Researcher: The target is an RHS repeat protein from Chloroflexota, possibly just one domain of it: MRVDVKPLTHWVIYKGYTVRFTRRSPQRTEGVLTTPEGVQVRFTYDASNRIITLPNERIRIDEYGWEVERMPYEPSNDT

The starting antibody Fv, numbered sequentially along each chain, is: VH: QVQLQQWGAGLLKPSETLSLTCGVYGESIKKSFLSWVRQPPGKRLEWIGEINSQEITNYHPSLKSRVTISLDMSKNQFSLNLTSVTAADTAVYFCAREGFKPPPGLDPWGQGTLVTVSS VL: DIQMTQSPSFVSASVGDRVTITCRASQGIESRLAWYQQKPGKAPKLVIYAASRLQSGVPSRFSGSGSGTEFTLTISSLQPEDFATYYCQHLYDESSFGQGTKLEIK

Computed backbone of the complex, before any changes:
């Protein structure tokens, strides 16, 4: 299965963020986003459903990288 | 208006490294994908690869082991290196830019550089 | 790899004709498809992006349609300056072009 990360990259650029990848695999992309204010945030991305997972929310993007949905997310406390 | 201008050596011997540079004028490359495409004489367009301001690259699998695309943000330029060339690498090489939103096609293109690999 | 197949490989048509060129992707590419016009000795020129959107400065006789795996480029009334080779391109991570369609004006 082909992993298409281009929508994620468009979203990063649209937000004015920068990104550093720590893992790129067919099912999971991981890395650190840096906001324009300099805040660093860990993320994961699943190309199969185009969901970006942040510490407190999940964001679904479309094929162009535009946000379609934002969802609350509470990661496990044991992580 | 955005314009692309490209330069580099056009005549190579087998085993040498192809090196081309493309300058982007009239727009910052911060919000673009930047591509190299080639066309062997009389044949179809062949996508080589792309790079963006995050330095994320994608290369055609058949070229991945020999190709490097690089940025110079301070000069608003990007470059192509293709190592270990053979006669099969003879082509017109184009740089091109994919603009911002939605996923656009390649516009504009550079003027093209014929690279000939001789014996 | 996503393979792009164009048909026909050649079209011979008269000024004023309606011409349709087809591009088929080996798997779904949604609307991430562009069409280019290339004249001999020149760089390609973007005609259509996002499958159906007309690039600025391109005459309105050009149109694009389709999504998923099948796409068309249509020229509603062929003009002499439309003689060229036309290429489709998908815009996923590892992009590729169709083999081209050469349009000859009678």
């Amino acid at each position: 299965m082909r992993v298409d990360v281009k929508p994620l990259t468009h979203w990063v650029i649209y937000k004015g963020y920068t990104v550093r990848f720590t893992r790129r695999s067919p099912q999971r992309t991981e890395g650190v986003l840096t906001t324009p204010e300099g805040v660093q945030v860990r993320f994961t991305y699943d190309a199969s459903n185009r969901i970006i997972t942040l510490p407190n929310e999940r964001i679904r993007i479309d094929e162009y990288g535009w946000e379609v949905e934002r969802m609350p997310y509470e990661p496990s406390n044991d992580t | 208006q955005v314009q692309l201008q490209q330069w580099g050596a056009g005549l190579l011997k087998p085993s040498e490294t192809l090196s081309l540079t493309c300058g982007v004028y009239g727009e910052s490359i911060k919000k673009s994908f930047l591509s190299w495409v080639r066309q062997p004489p009389g044949k179809r367009l062949e996508w080589i690869g792309e790079i963006n301001s995050q330095e994320i690259t994608n290369y055609h699998p058949s070229l991945k082991s020999r190709v490097t695309i690089s940025l110079d943000m301070s000069k608003n330029q990007f470059s192509l290196n293709l190592t270990s060339v053979t006669a099969a690498d003879t082509a017109v090489y184009f740089c091109a830019r994919e603009g911002f939103k939605p996923p656009p096609g390649l516009d504009p293109w550079g003027q093209g550089t014929l690279v000939t690999v001789s014996s | 790899d996503i393979q792009m197949t164009q048909s026909p490989s050649f079209v011979s048509a008269s000024v004023g004709d309606r011409v349709t060129i087809t591009c088929r992707a080996s798997q779904g590419i949604e609307s991430r498809l562009a069409w280019y016009q290339q004249k001999p000795g020149k760089a390609p020129k973007l005609v259509i992006y996002a499958a159906s959107r007309l690039q600025s400065g391109v005459p309105s006789r050009f149109s694009g349609s389709g999504s998923g795996t099948e796409f068309t480029l249509t020229i509603s009334s062929l003009q002499p300056e439309d003689f060229a080779t036309y290429y489709c391109q998908h815009l996923y991570d590892e992009s590729s072009f169709g083999q081209g369609t050469k349009l000859e004006i009678k």

Modeller: All structures and binding outcomes here are computational predictions, and none has been measured.

Researcher: What happens with heavy-chain K31R+E50D and light-chain Y92F?

Modeller: Together they are superior by the score and become the current lead. Heavy-chain Arg31 keeps the contact with target Ile13, and Asp50 keeps the salt bridge to target Lys6. In CDR-L3, Phe92 still rests on target Asp4, adding packing against Arg2 and a backbone hydrogen bond to Lys6. No single change can be credited.

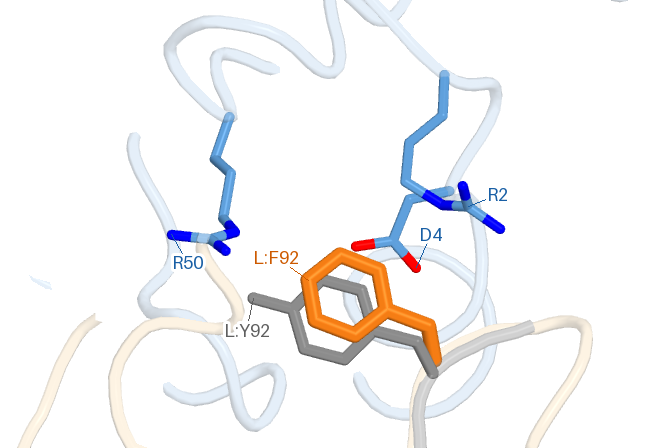
Light-chain Y92F is shown near target Arg2, Asp4 and Arg50, with the old side chain gray, the new one orange and the target blue. Dashes in these pictures mark polar contacts in a single prediction; only those that persist from model to model count as bonds in the text.

Researcher: And heavy-chain F33M+I56N with light-chain D93Q?

Modeller: That step is inferior by the score. Heavy-chain Phe33 covers target Thr9, His10 and Ile13, whereas methionine reaches only Lys6, and Asn56 gives up isoleucine's contact with target Phe21. Light-chain Gln93 keeps a hydrogen bond to target Val5 but loses aspartate's bonds to Lys6 and Arg24. Any of these losses could contribute.

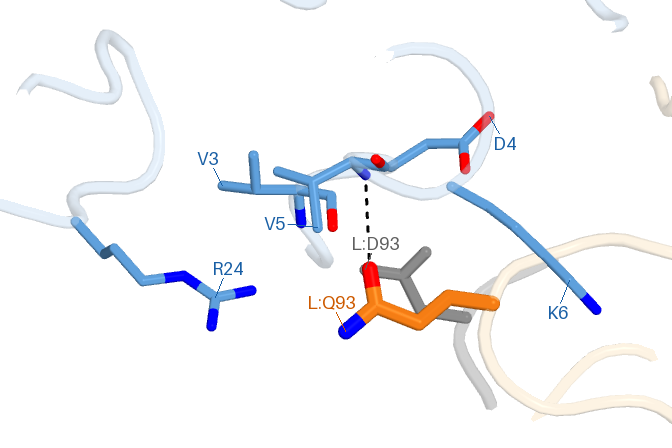
Light-chain D93Q is shown with target Asp4, Val5, Lys6 and Arg24.

Researcher: What about heavy-chain E98L+P103V plus light-chain D93M?

Modeller: The result is far inferior, with no reliable placement on the target. In the current lead, CDR-H3 Glu98 hydrogen-bonds to target His10 and Pro103 lies against target Tyr64, while light-chain Asp93 bonds to the backbone of target Val5 and Lys6. Leucine and methionine cannot replace those polar bonds, which may be part of the cause.

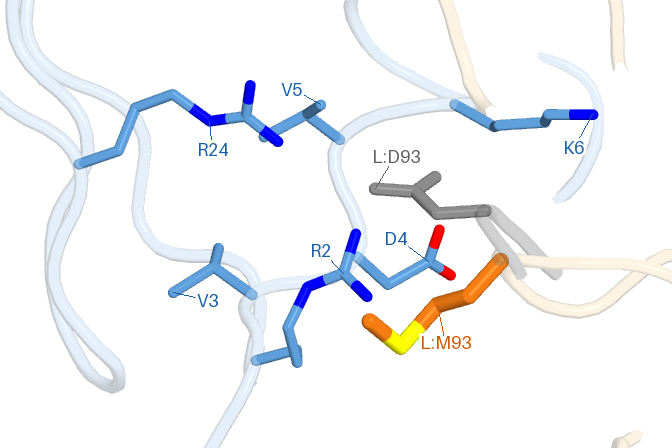
Light-chain D93M is shown with target Asp4, Val5, Lys6 and Arg24.

Researcher: Suppose we combine heavy-chain P103M and light-chain D93N.

Modeller: This too is far inferior by the score, and its binding mode is unresolved. Asparagine keeps aspartate's size but lacks the charge that pairs with target Arg24. Methionine removes a proline that touches target Tyr64 and may shape CDR-H3. The two effects cannot be separated.

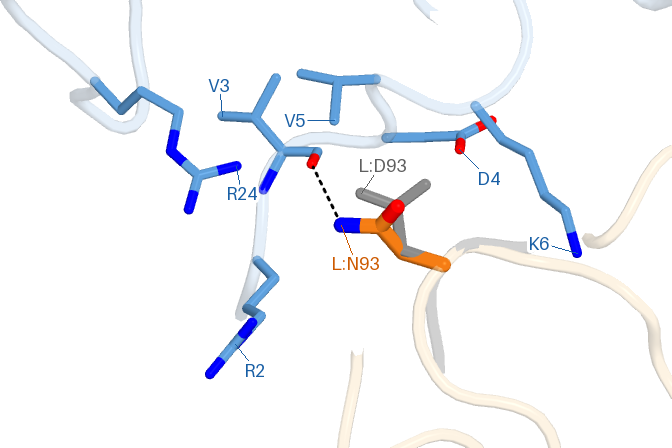
Light-chain D93N is shown beside target Asp4, Val5, Lys6 and Arg24.

Researcher: How does heavy-chain F100L fare?

Modeller: It scores about level, so the current lead stays. This CDR-H3 residue trades packing and a backbone hydrogen bond with target Tyr14 for contact with Ile13. Either hydrophobic side chain apparently suits this helical patch.

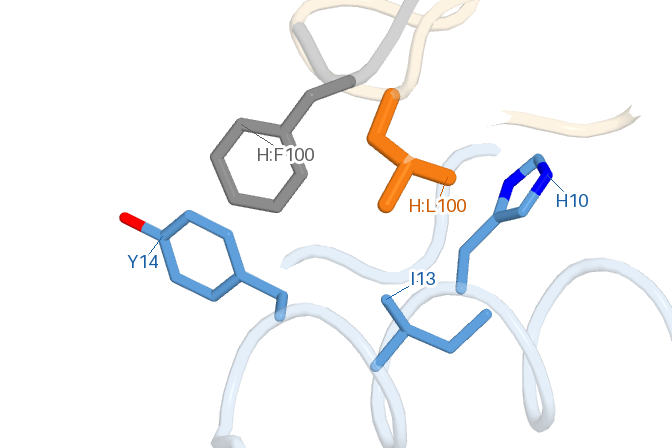
Heavy-chain F100L is shown with target His10, Ile13 and Tyr14.

Researcher: And light-chain A50Y, in CDR-L2?

Modeller: By the score, it is inferior. Tyrosine packs against target Tyr64, which alanine only grazes, but heavy-chain Pro103 loses that same partner, and heavy-chain contacts with target His10 and Tyr14 disappear. The larger ring may displace CDR-H3.

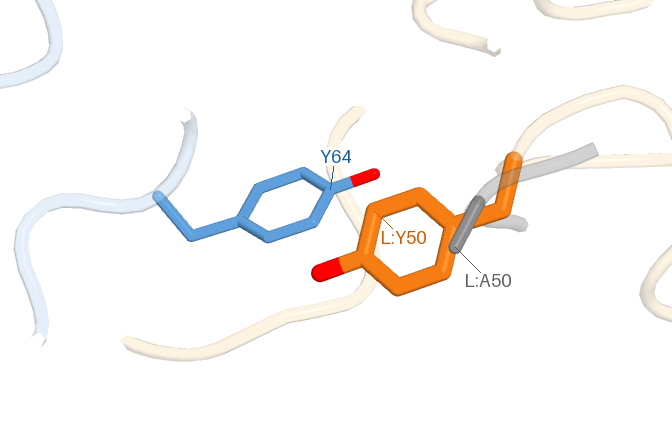
Light-chain A50Y is shown next to target Tyr64.

Researcher: What does heavy-chain D50Y do?

Modeller: The score hardly moves, and the change is not kept. This CDR-H2 position loses its salt bridge to target Lys6, while heavy-chain Ile56 gains target Thr9 and Asn58 hydrogen-bonds to target Arg2. Those gains may offset the loss.

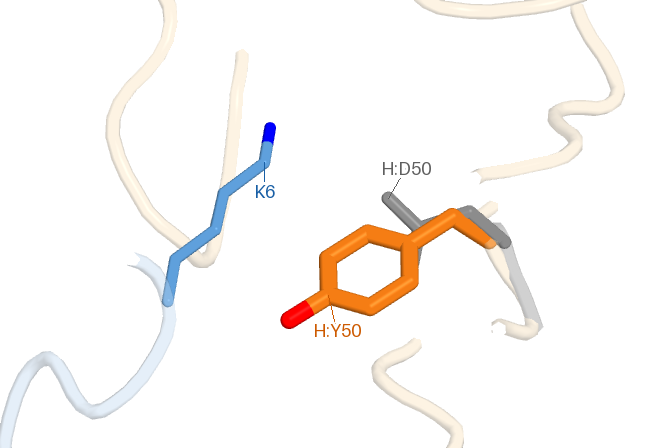
Heavy-chain D50Y is shown with target Lys6.

Researcher: What about light-chain R32V?

Modeller: Valine is far inferior, leaving no dependable model of the complex. In CDR-L1, Arg32 forms a salt bridge with target Asp4 and lies against Pro7, Glu63 and Tyr64. It links two separate stretches of the target, and a short, neutral side chain presumably cannot.

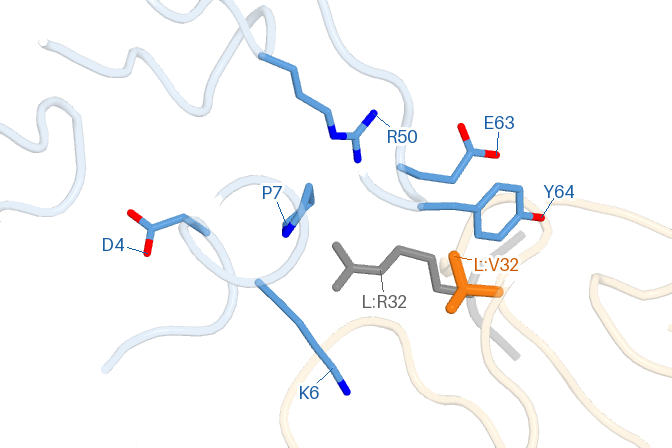
Light-chain R32V is shown among target Asp4, Pro7, Glu63 and Tyr64.

Researcher: And heavy-chain E98D?

Modeller: It is comparable by the score, so Glu98 remains. The shorter acid loses the hydrogen bond to target His10 and makes no lasting contact, suggesting that this bond is dispensable.

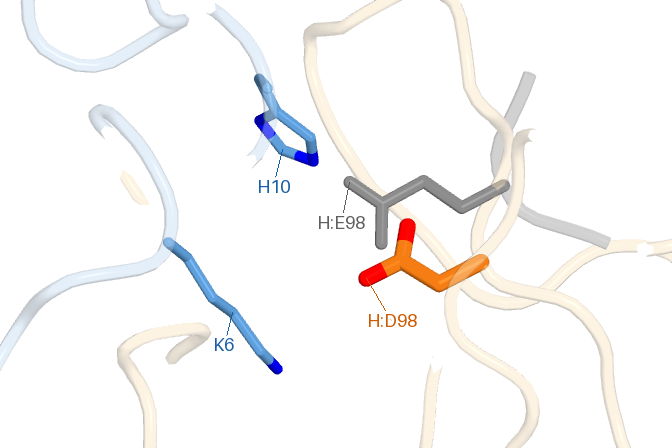
Heavy-chain E98D is shown near target Lys6 and His10.

Researcher: How about heavy-chain P102L with light-chain S31E?

Modeller: The pair is far inferior and cannot be placed with confidence. Heavy-chain Pro102 nestles among target Tyr14, Tyr64 and Trp66, and light-chain Ser31 makes backbone hydrogen bonds to target Glu63 and Tyr64. Leucine could distort CDR-H3, or the new acid could repel target Glu63.

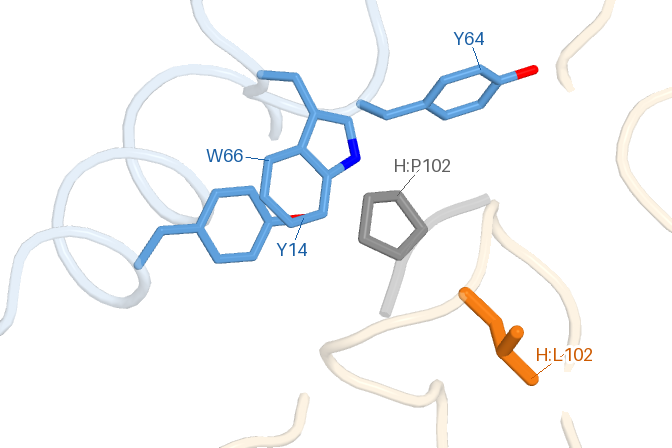
Heavy-chain P102L is shown with target Tyr14, Tyr64 and Trp66.

Researcher: What comes of heavy-chain S53Y?

Modeller: It is inferior to the current lead. Serine only brushes target Ile13, whereas tyrosine packs against it and hydrogen-bonds to the target's Tyr17 backbone. However, heavy-chain Pro102 loses target Tyr14 and Tyr64, so added bulk in CDR-H2 may shift the whole fit.

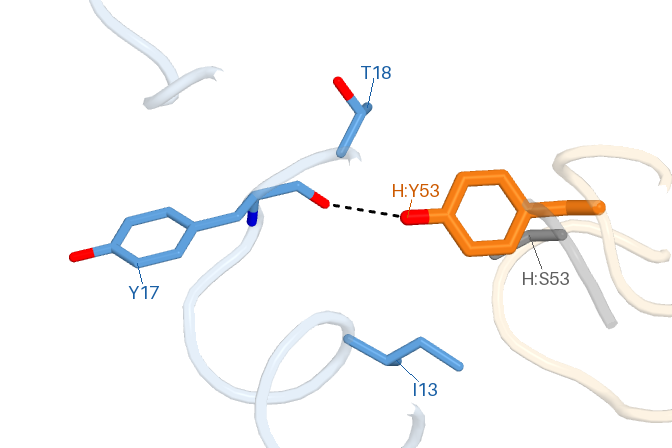
Heavy-chain S53Y is shown with target Ile13, Tyr17 and Thr18.

Researcher: And heavy-chain Q54L with light-chain D93E?

Modeller: This step is superior by the score, and both changes enter the current lead. Heavy-chain Leu54 gives up glutamine's hydrogen bond to target Val19, keeps Ile13 and Thr18, and adds Val12, a largely nonpolar setting that should suit leucine. Light-chain Glu93 keeps the bonds to the target's Val5 and Lys6 backbone and now packs against Lys6, but loses Arg24. Heavy-chain Asp50 also loses its salt bridge. Which change helps is unresolved.

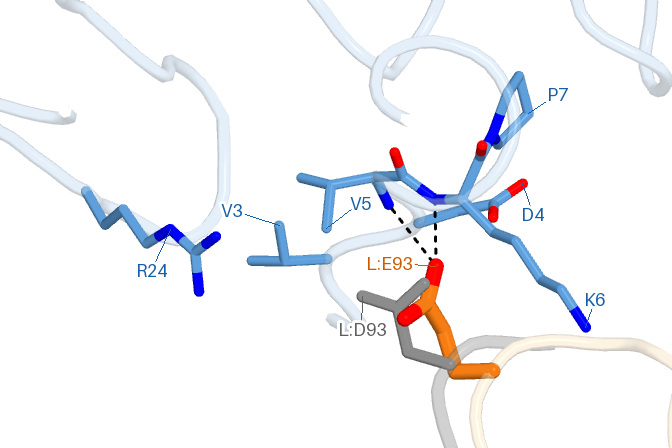
Light-chain D93E is shown with target Asp4, Val5, Lys6 and Arg24.

Researcher: What does light-chain S31D do by itself?

Modeller: It is far inferior, with no trustworthy bound structure. Serine's backbone bonds to target Glu63 and Tyr64 would hold any acid here close to Glu63. Charge repulsion is a plausible reason, and also fits the earlier step containing S31E.

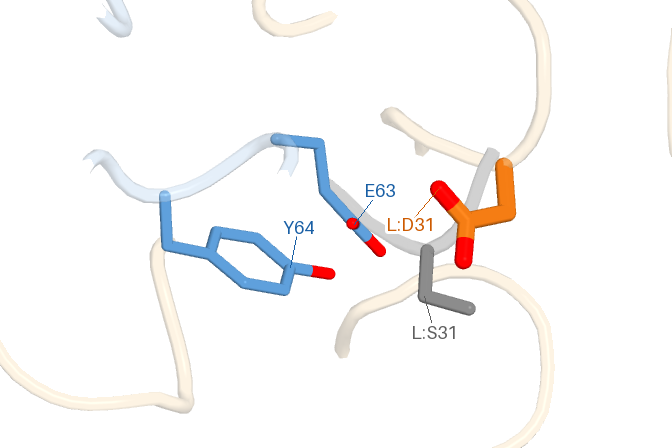
Light-chain S31D is shown beside target Glu63 and Tyr64.

Researcher: And light-chain G28Y+L91P+F92Y?

Modeller: By the score, the trio is far inferior. Position 28 still makes no stable contact, 91 keeps its backbone bond to target Lys6, and 92 still touches target Asp4. Heavy-chain Phe33 loses target Lys6 and light-chain Glu93 loses packing on target Val5, but the contacts do not explain so large a drop.

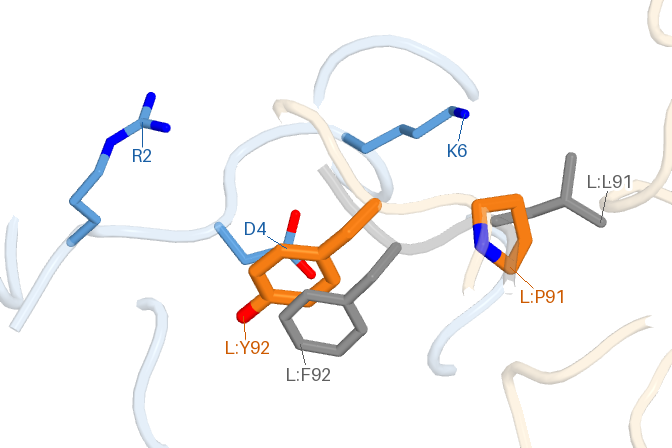
Light-chain L91P+F92Y is shown with target Arg2, Asp4 and Lys6.

Researcher: What about heavy-chain L54F+P102L?

Modeller: That combination is far inferior and yields no credible docking. Phenylalanine may crowd leucine's site on target Val12, Ile13 and Thr18. Heavy-chain Pro102 has no consistent contact in the current lead, so if its replacement matters, loop shape is a likely reason.

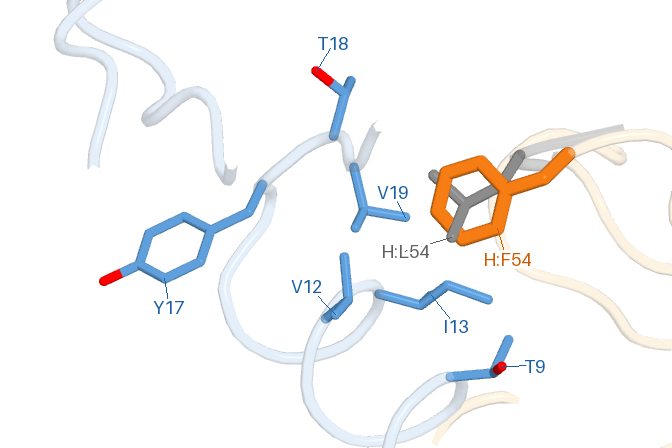
Heavy-chain L54F is shown with target Val12, Ile13, Thr18 and Val19.

Researcher: How does heavy-chain N52D+S53Y fare with light-chain A50N?

Modeller: It is far inferior by the score, with the antibody's position left uncertain. Heavy-chain Asn52 lies against target Ile13, where a charge could be costly, and S53Y is already unfavorable alone in an earlier lead. Light-chain Asn50 adds bulk near target Tyr64. Their individual shares are unknown.

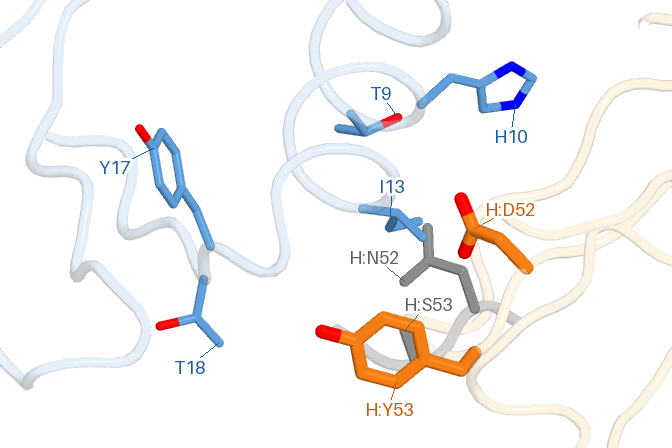
Heavy-chain N52D+S53Y is shown near target His10, Ile13 and Tyr17.

Researcher: And heavy-chain D50E, restoring the starting residue?

Modeller: Glutamate is superior and joins the current lead. Asp50 by now only skims target Lys6, and the longer side chain restores the salt bridge. Light-chain Arg32 gains target Pro7, though Glu93 swaps its bonds to the target's Val5 and Lys6 backbone for one to Asp4. The extra reach probably helps in this context, although losing the bridge with D50Y costs little in the earlier one.

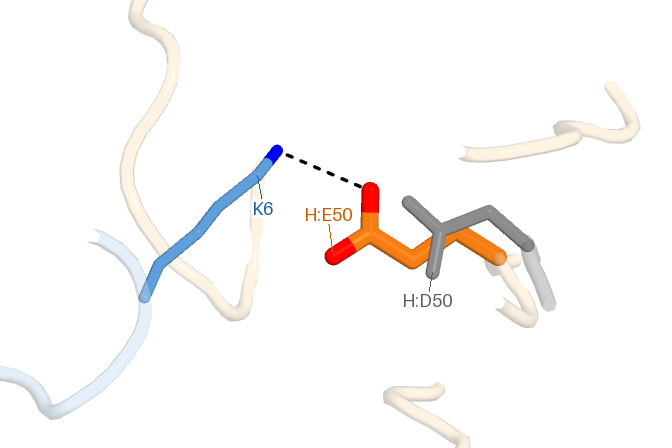
Heavy-chain D50E is shown with target Lys6.

Researcher: What about heavy-chain F33Y+F100Y plus light-chain F92L?

Modeller: The score is essentially unchanged, so the current lead stands. Heavy-chain Tyr33 hydrogen-bonds to target Thr9 and keeps Lys6 and His10, but loses Ile13. Heavy-chain Tyr100 still meets target Tyr14, and light-chain Leu92 still covers target Arg2 and Asp4. Largely preserved packing may explain the tie.

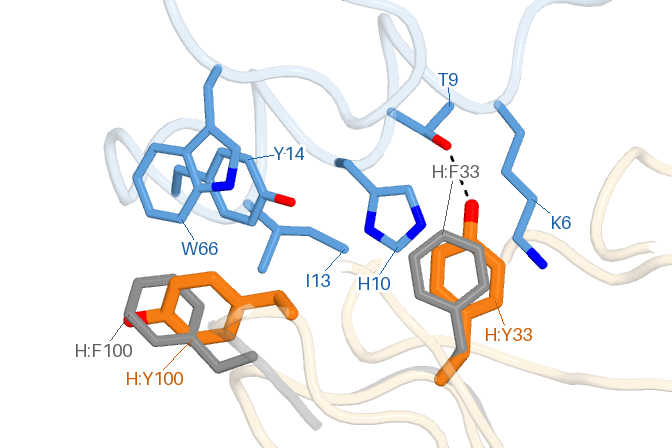
Heavy-chain F33Y+F100Y is shown with target Thr9, His10, Ile13 and Tyr14.

Researcher: Which design is best overall?

Modeller: The one carrying heavy-chain K31R+Q54L and light-chain Y92F+D93E, with heavy-chain Glu50 restored. It is far superior to the start by the score, and its predicted interface is moderately confident.

Its sequence is: VH: QVQLQQWGAGLLKPSETLSLTCGVYGESIKRSFLSWVRQPPGKRLEWIGEINSLEITNYHPSLKSRVTISLDMSKNQFSLNLTSVTAADTAVYFCAREGFKPPPGLDPWGQGTLVTVSS VL: DIQMTQSPSFVSASVGDRVTITCRASQGIESRLAWYQQKPGKAPKLVIYAASRLQSGVPSRFSGSGSGTEFTLTISSLQPEDFATYYCQHLFEESSFGQGTKLEIK

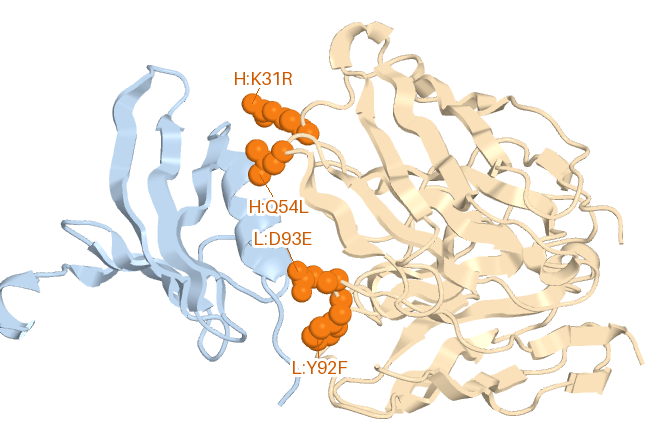
The whole final complex is shown with the target pale blue, the antibody pale orange and the side chains that differ from the start as orange spheres.

Researcher: So what does this target want from a binder?

Modeller: The predictions favor acids that reach target Lys6, supplied by heavy-chain Glu50 and Glu98, though position 98 tolerates aspartate. They also favor light-chain Arg32, spanning target Asp4 and the Glu63 loop, beside a small, neutral Ser31. An acid at light-chain 93 is present in every lead, but is only ever changed in combination.

The target's surface from Thr9 to Phe21 suits nonpolar packing: an aromatic at heavy-chain 33, leucine at 54, isoleucine at 56 and a hydrophobic residue at 100. Of these, only position 100 is tested alone.

The predictions argue against an acid at light-chain 31, valine at light-chain 32, and tyrosine at light-chain 50 or heavy-chain 53, where new local contacts accompany losses elsewhere. Heavy-chain Pro102 and Pro103 look best left alone, since every step replacing either is far inferior, though always alongside other changes.